Design review of a minibinder against NusG

The target was the transcription termination/antitermination protein NusG from Spirochaetota: MARSWYILQTYSGYEQKIQRTLATMLTEQKLDSNIVFQVKVPMEEVVEISNGKKHVRNNLILPGYIMIEMDLPQIGWKNTCSLIRRVQGVTGFVGVKPSEKPRPISTDEAKNILQMAGELKGEKQVRIKQNFEVGETVKITEGPFATFSGAIEDINTEKNKLRVNVQIFGRATPVEVDVLQVEKI

The starting design was a 66-residue minibinder: SPEEGRRIFEAIFEEAKRRGFKDKEAMRRFFREVYEEVAEGLPLISQIRLKPWFNELFRFVWRVLQ

Structure prediction before any mutation:
């Protein structure tokens, strides 16, 4: 019986709405404030420098997920969890069936995410969005294509996507990746 | 780690190529089974981040092996 962090799965795009709804339910005492303490949508900063100007925006660290700090009792946990699951856009708690008591994430996992978001003391994660041109060679740093390199074939600035022509198993193969998942060589 | 991810990617690709899946849902079940094996015992956040990784890999491998 300790305060721990739990992960709530949500529909994509509903994260902040659900956070606000849960926060309101706490303020209105519809959720027990001795059980539910904080609801966080962890965000990282993305910095873009364009025409000498710095632009800062926030990206979700866990798209489709929310962190909830709770001290779930061994008896009566179902009432609180049922209220949370009824919020529009909530699909459930991660790692358990609806009939099971949710399990928290580890303390280390929670601290890591909160530090990345700047919610705890430590190295805050700030990502720099680079400007790219067709024909530039890039290395993919995240996702299943991490470590592969190739030339940019196409840029979709509206969706923040690059089409990169990478050499995979001896074949030049185009892959689509996020602009934040690559770095210039 | 990126190196561990690349090793898994290569193993999955070679097995999918060997099996010669003709049915997209059969290949999807194969990917789901591999995900479940790799994810077992991992911290919960790692499991969450691994799922879209596998989904993206599935779409790539299906497209390439057609």
């Amino acid at each position: 019986m300790a305060r721990s962090w739990y992960i709530l799965q949500t529909y994509s795009g509903y994260e902040q709405k659900i956070q606000r709804t849960l926060a309101t339910m706490l303020t209105e005492q519809k959720l027990d404030s001795n059980i539910v303490f904080q609801v966080k949508v962890p965000m990282e900063e993305v910095v873009e420098i364009s025409n000498g100007k710095k632009h800062v925006r926030n990206n979700l660290i866990l798209p489709g997920y929310i962190m909830i700090e709770m001290d779930l009792p061994q008896i009566g946990w179902k009432n609180t969890c049922s209220l949370i699951r009824r919020v529009q856009g909530v699909t459930g708690f991660v790692g358990v069936k609806p009939s099971e008591k949710p399990r928290p994430i580890s303390t280390d996992e929670a601290k890591n995410i909160l530090q990345m978001a700047g919610e705890l003391k430590g190295e805050k994660q700030v990502r720099i969005k680079q400007n790219f041109e067709v024909g530039e060679t890039v290395k993919i740093t995240e996702g299943p294509f991490a470590t592969f390199s190739g030339a940019i074939e196409d840029i979709n600035t509206e969706k923040n996507k690059l089409r990169v022509n990478v050499q995979i198993f001896g074949r030049a193969t185009p892959v689509e990746v996020d602009v934040l998942q690559v770095e210039k060589i | 780690s990126p190196e561990e991810g690349r090793r898994i990617f290569e193993a999955i690709f070679e097995e999918a190529k060997r099996r010669g899946f003709k049915d997209k849902e059969a290949m999807r079940r194969f990917f789901r089974e591999v995900y479940e094996e790799v994810a077992e015992g991992l911290p919960l956040i790692s499991q969450i981040r691994l799922k879209p990784w596998f989904n993206e890999l599935f779409r790539f491998v299906w497209r390439v092996l057609q």

The site had two largely hydrophobic patches. On one, target Pro144, Phe145, Phe148, Ile168 and Phe169 met the binder's first helix and the later turns of its third. On the other, target Ile7, Leu62, Tyr65, Val94 and Ile105, bordered by Glu109, received the start of the third helix. All structures and effects on binding described here were computed, and none was measured in a laboratory.

1. Phe13Tyr, Glu14Leu and Leu44Gln together gave higher predicted affinity than the starting design. Binder Gln44 gave up leucine's contact with target Val94 but hydrogen-bonded to the backbone of target Arg103 and Pro104, which a hydrocarbon side chain cannot do. Binder position 13 still lay against target Phe169, and position 14 had no steady partner. The new bonds may have helped, although no change was tested alone. All three were carried forward.

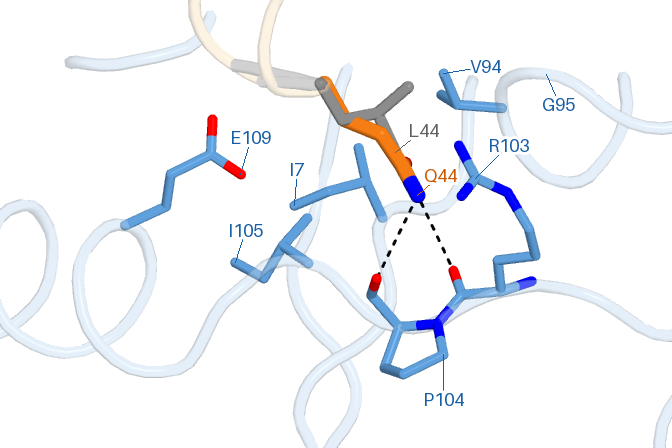
Leu44Gln is shown near target Val94, Arg103, Pro104 and Ile105, with the old side chain gray, the new one orange and target residues blue. These views use one predicted model apiece and draw its polar contacts as dashes; a bond that most other predictions lack is treated as absent in the text.

2. With Pro43Arg, Phe60Trp and Arg63Tyr, predicted affinity was far lower than for the best design so far. The original residues had touched, respectively, target Glu109, a hydrophobic cluster around target Phe145 and Val175, and the backbone of target Pro174. The mutant could not be placed reliably, so its contacts were unknown.

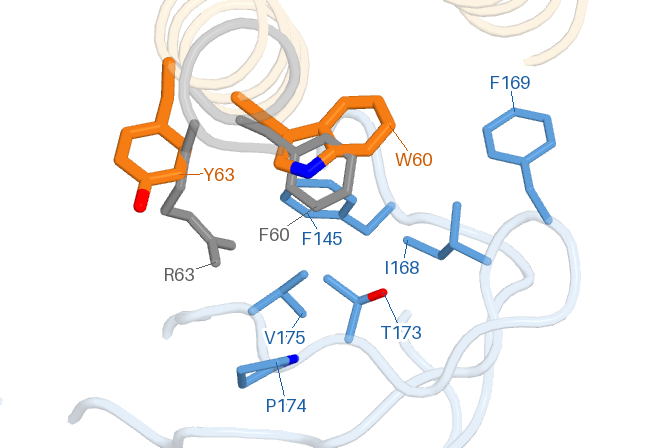
Phe60Trp and Arg63Tyr are laid onto the earlier design's pose near target Phe145, Ile168, Pro174 and Val175.

3. Ala11Arg alone raised predicted affinity and was kept. Neither side chain at this first-helix position touched the target steadily, although binder Leu14 now reached target Phe169. The benefit may have been indirect, and the contacts did not establish its cause.

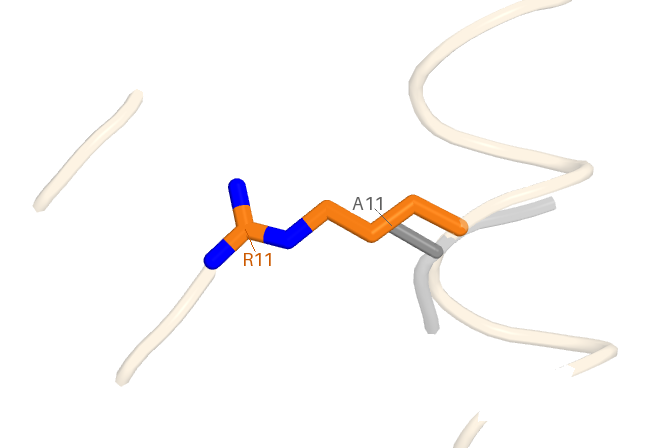
Ala11Arg is shown with no target residue close enough to be drawn.

4. The mutant carrying Arg49Tyr, Trp53Phe and Leu65Phe, all in the third helix, had much lower predicted affinity. Binder Phe53 still rested on target Gly143 and Pro144 but lacked the indole NH for a hydrogen bond to the Gly143 backbone, which probably explained part of the drop. Binder Tyr49 retained a bond to the backbone of target Ile61 and added contact with target Leu62, while binder position 65 stayed out of the interface.

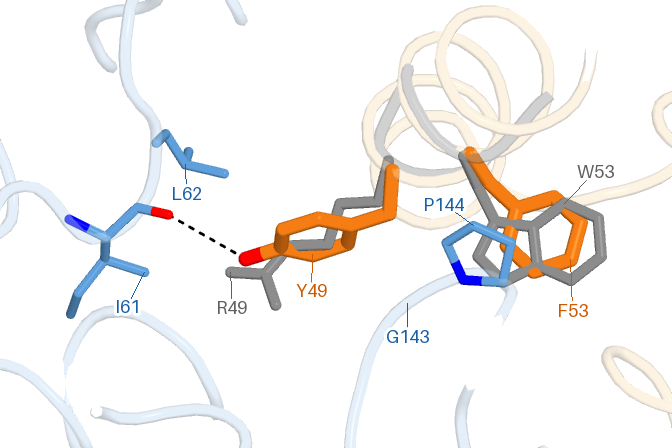
Trp53Phe and Arg49Tyr appear with target Ile61, Leu62, Gly143 and Pro144.

5. Phe9Leu, Leu14Glu and Gln44Leu lowered predicted affinity. Binder position 9 exchanged target Phe148 for Phe169, while binder positions 10 and 14 both lost touch with that latter ring. Binder Leu44 regained target Val94 but lacked the backbone hydrogen bond to target Glu109. Both patches were disturbed, so the cost could not be assigned to one change.

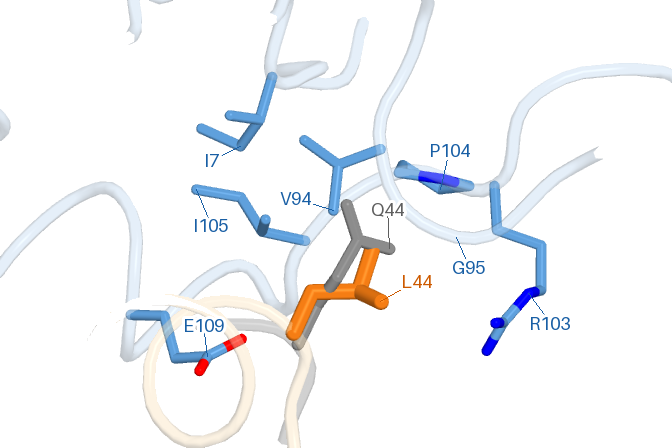
Gln44Leu is shown among target Val94, Arg103, Pro104, Ile105 and Glu109.

6. Combining Lys17Glu, Pro52Phe and Trp53Phe left predicted affinity about the same. Binder Phe52 lay against target Leu62, Pro63 and Tyr65, where proline had made no lasting contact. However, binder Phe53 lost the bond to target Gly143, and binder Ile48 lost target Val94. Binder position 17 had no steady partner in either form. Gains and losses may have cancelled, and the mutant was not kept.

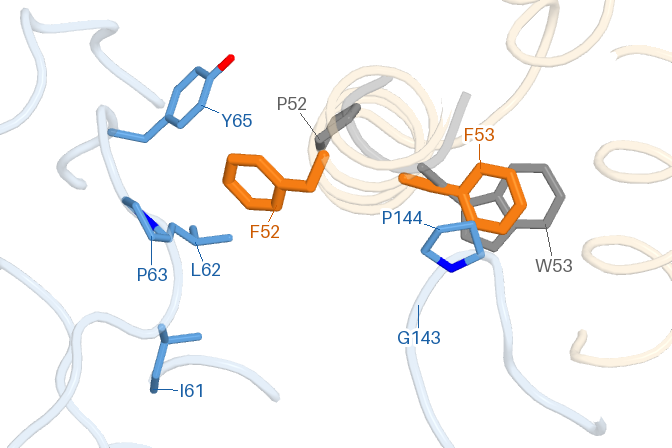
Trp53Phe and Pro52Phe are drawn with target Leu62, Pro63, Tyr65, Gly143 and Pro144.

7. After Arg6Met, Phe9Leu and Ile48Val, predicted affinity was far lower. Binder Arg6 had hydrogen-bonded to target Thr147 and leaned on target Phe148, whereas methionine, which has no side-chain donor, did neither. Binder Leu9 lost target Pro144 and Phe148 while gaining Phe169, and the shorter Val48 no longer reached target Ile7. Any of these losses could have contributed.

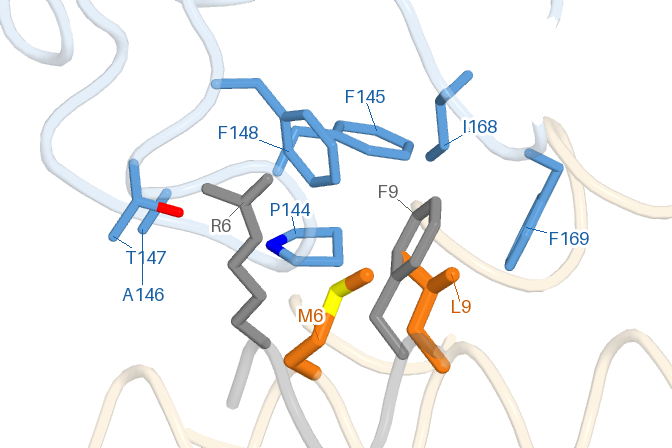
Phe9Leu and Arg6Met appear near target Phe145, Thr147, Phe148 and Phe169.

8. Tyr13Phe, Leu14Glu and Leu57Phe produced a large fall in predicted affinity. Binder Phe57 touched target Phe145 and Phe169 in addition to Pro144, so wider contact did not ensure a better result. Binder Phe13 stayed on target Phe169, but Glu14 lost the contact leucine had made there. A charge beside this ring or crowding by the larger Phe57 may have been responsible.

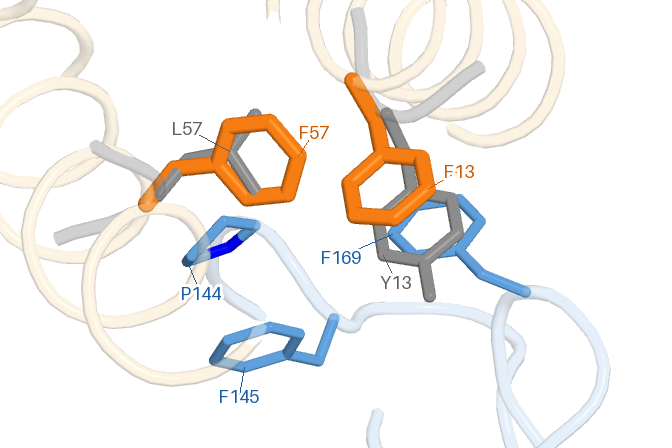
Leu57Phe and Tyr13Phe are shown with target Pro144, Phe145 and Phe169.

9. Leu57Ser on its own gave lower predicted affinity. The binder's leucine had sat against target Pro144, which the small, polar serine only grazed. Contact with target Phe169 also shifted from binder Leu14 to Phe9. The proline ring probably benefited from the cover of a longer, nonpolar side chain.

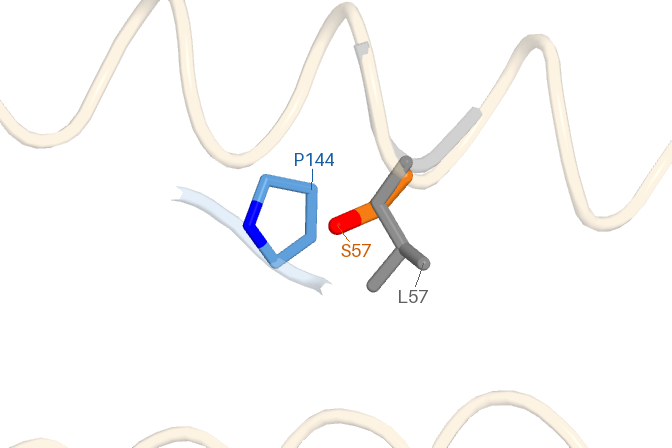
Leu57Ser is drawn beside target Pro144.

10. When Trp53Phe was the only change, predicted affinity was lower. The smaller ring remained against target Gly143 and Pro144, but the hydrogen bond to the glycine backbone disappeared. This suggested that the bond mattered, and that the other two changes in mutant 6 had together offset its loss.

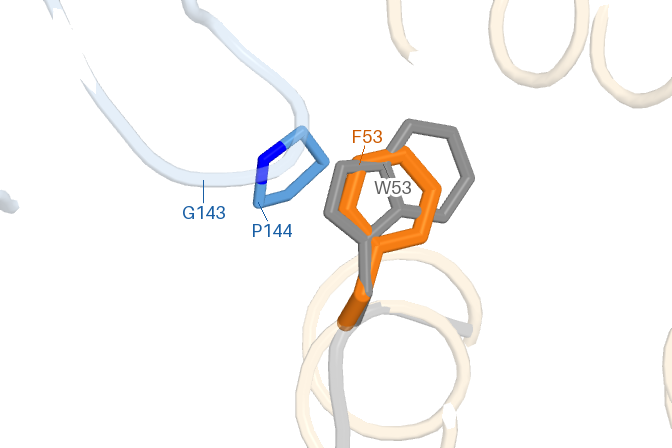
Trp53Phe appears beside target Gly143 and Pro144.

11. Arg6Tyr, Glu10Asp and Ile45Trp left predicted affinity far lower, with no dependable model of the complex. Binder Ile45 had nestled among target Ile7, Leu62, Ile105 and Ile113, where tryptophan may have been too bulky. Replacing the arginine that bonded to target Thr147 was another possible cause.

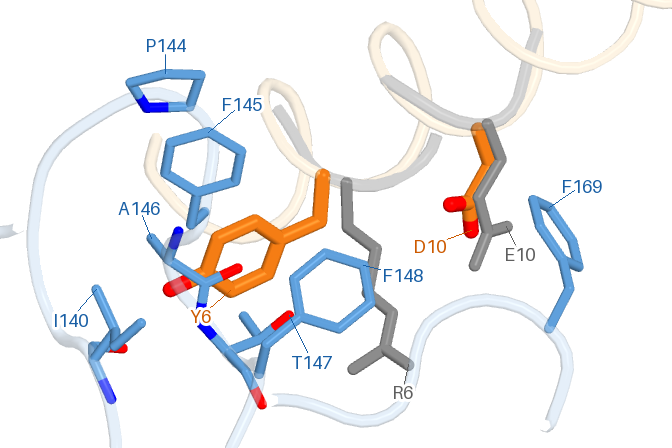
Arg6Tyr and Glu10Asp are laid onto the earlier design's pose near target Thr147, Phe148 and Phe169.

12. With Ile8Leu, Lys17Glu and Pro52Phe, predicted affinity was higher, and this mutant became the best design so far. None of the three positions had been in steady contact before. Binder Phe52 now covered target Leu62, Pro63 and Tyr65, a nonpolar surface suited to an aromatic ring, and binder Glu17 formed a salt bridge with target Arg171. Binder Leu8 remained outside the interface. Unlike mutant 6, this one retained Trp53, which plausibly let the added contacts yield a net gain, though the share of each change was unresolved.

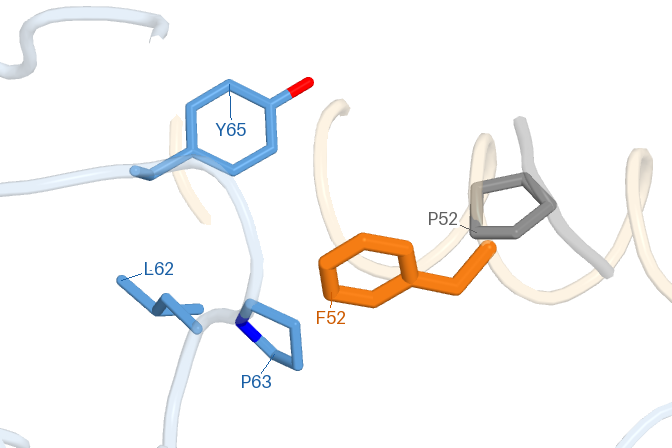
Pro52Phe is shown with target Leu62, Pro63 and Tyr65.

13. Glu56Gln made no clear difference to predicted affinity and was not adopted. The glutamine kept contact with target Pro144, added Phe145, and hydrogen-bonded to target Gln181 and the backbone of target Glu176. Elsewhere, binder Phe9, Ile45 and Ser46 lost contacts with target Phe148, Ile105 and Glu109, respectively, perhaps balancing what the amide gained.

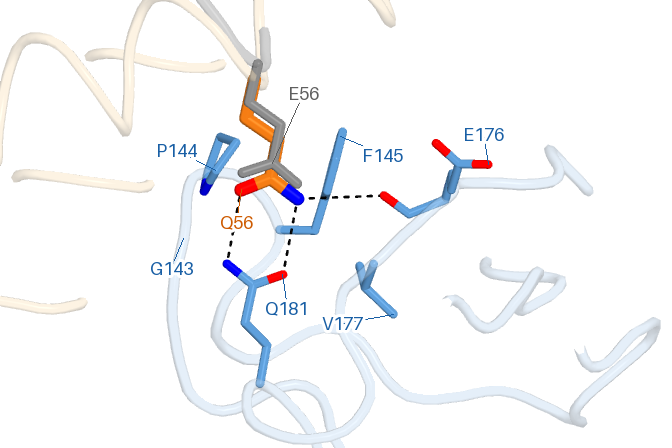
Glu56Gln appears among target Pro144, Phe145, Glu176 and Gln181.

14. For Arg6Lys, Glu10Gln and Ile45Gly, predicted affinity was much lower, and the binder's placement was uncertain. Glycine removed the side chain that had filled the space among target Ile7, Ile105 and Ile113, and it could also have loosened the third helix. Lysine may not have reproduced arginine's bonding to target Thr147 either.

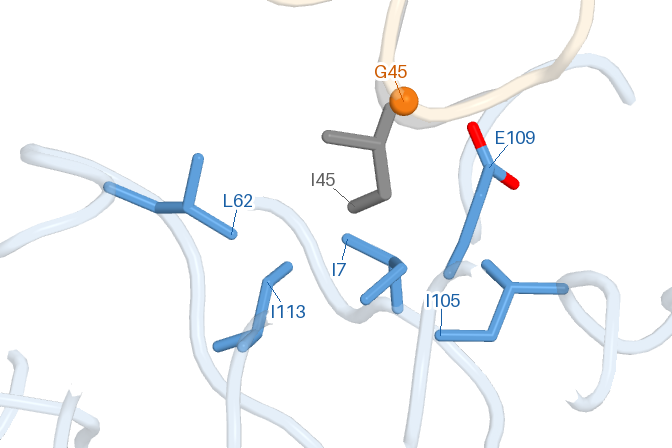
Ile45Gly is laid onto the earlier design's pose among target Ile7, Leu62, Ile105, Glu109 and Ile113.

15. Glu10Asn left predicted affinity essentially unchanged and was not carried forward. Asparagine rested against target Phe169 as glutamate had, suggesting that this first-helix contact did not depend on a negative charge.

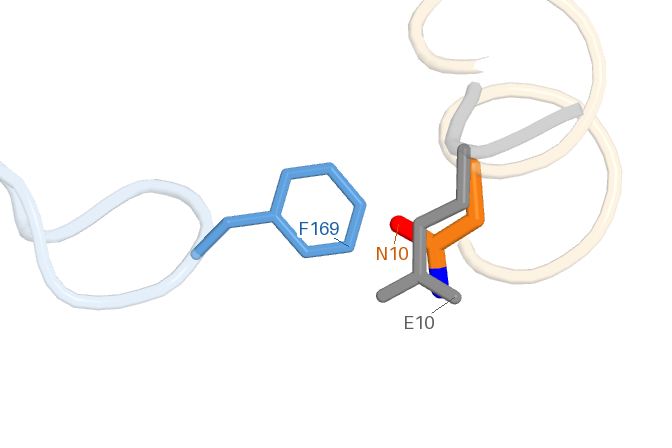
Glu10Asn is drawn beside target Phe169.

16. The single change Pro43Ile sharply lowered predicted affinity, and no reliable bound arrangement emerged. The binder's proline had touched target Glu109 from the loop just before the third helix. Its rigid ring may have positioned the backbone of binder Ile45 and Ser46 for their hydrogen bonds to that same glutamate.

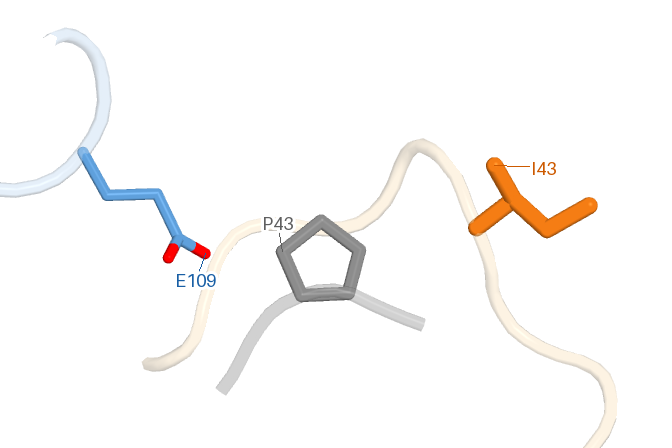
Pro43Ile is laid onto the earlier design's pose beside target Glu109.

17. With Glu10Asp, predicted affinity stayed about level, and the best design so far was retained. The shorter acid still reached target Phe169, although binder Phe9 lost target Pro144. This tolerance pointed to Arg6Tyr, Ile45Trp or both as the likelier source of the drop in mutant 11.

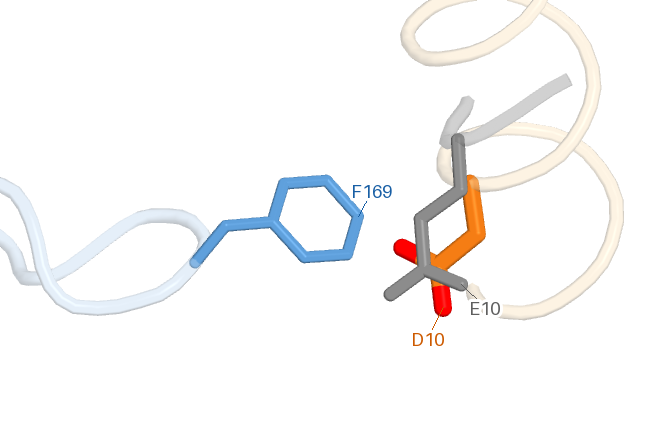
Glu10Asp appears next to target Phe169.

18. Trp53Met resulted in far lower predicted affinity. Methionine touched target Gly143 and Pro144 but made no hydrogen bond, and binder Phe9, Ile45 and Ile48 lost target Pro144, Ile105 and Ile7, respectively. Phenylalanine had cost less, albeit in an earlier design, so both a flat ring and a hydrogen-bond donor probably counted here.

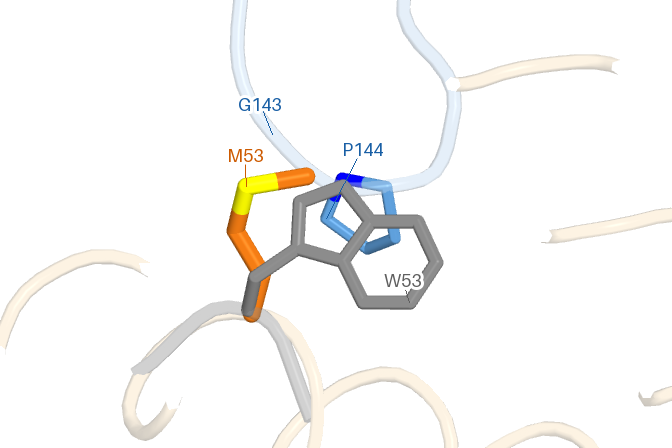
Trp53Met is shown next to target Gly143 and Pro144.

The best design overall was mutant 12, with far higher predicted affinity than the start. It carried Ile8Leu, Ala11Arg, Phe13Tyr, Glu14Leu, Lys17Glu, Leu44Gln and Pro52Phe.

Its sequence was: SPEEGRRLFERIYLEAERRGFKDKEAMRRFFREVYEEVAEGLPQISQIRLKFWFNELFRFVWRVLQ

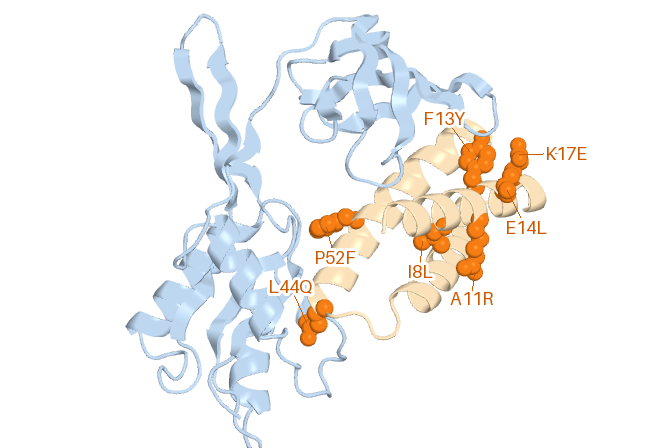
The whole final complex is shown with the target pale blue, the binder pale orange and side chains that differ from the start as orange spheres.

The predictions favored a binder that covered both hydrophobic patches and placed polar groups at their edges. Around target Pro144 and Phe145, the clearest preferences were binder Trp53, with its ring and backbone-directed hydrogen bond, and the nonpolar Leu57. Binder Phe9, Phe60 and Arg6, the partner of target Thr147, also carried this patch, but were only replaced alongside other changes. Favored combinations put binder Tyr13 and Leu14 against target Phe169 and binder Glu17 opposite target Arg171.

At the other patch, the predictions favored binder Pro43 ahead of a helix whose backbone bonded to target Glu109. Grouped changes also supported branched aliphatic side chains at binder positions 45 and 48, both isoleucine, with an amide at 44 and an aromatic ring at 52. Binder position 10 tolerated asparagine or aspartate, position 56 tolerated glutamine, and arginine was preferred to alanine at 11 despite having no steady contact. The predictions argued against giving up Pro43 or Trp53 and against serine at 57. Less directly, they argued against replacing Arg6 or putting a very large or very small residue at 45.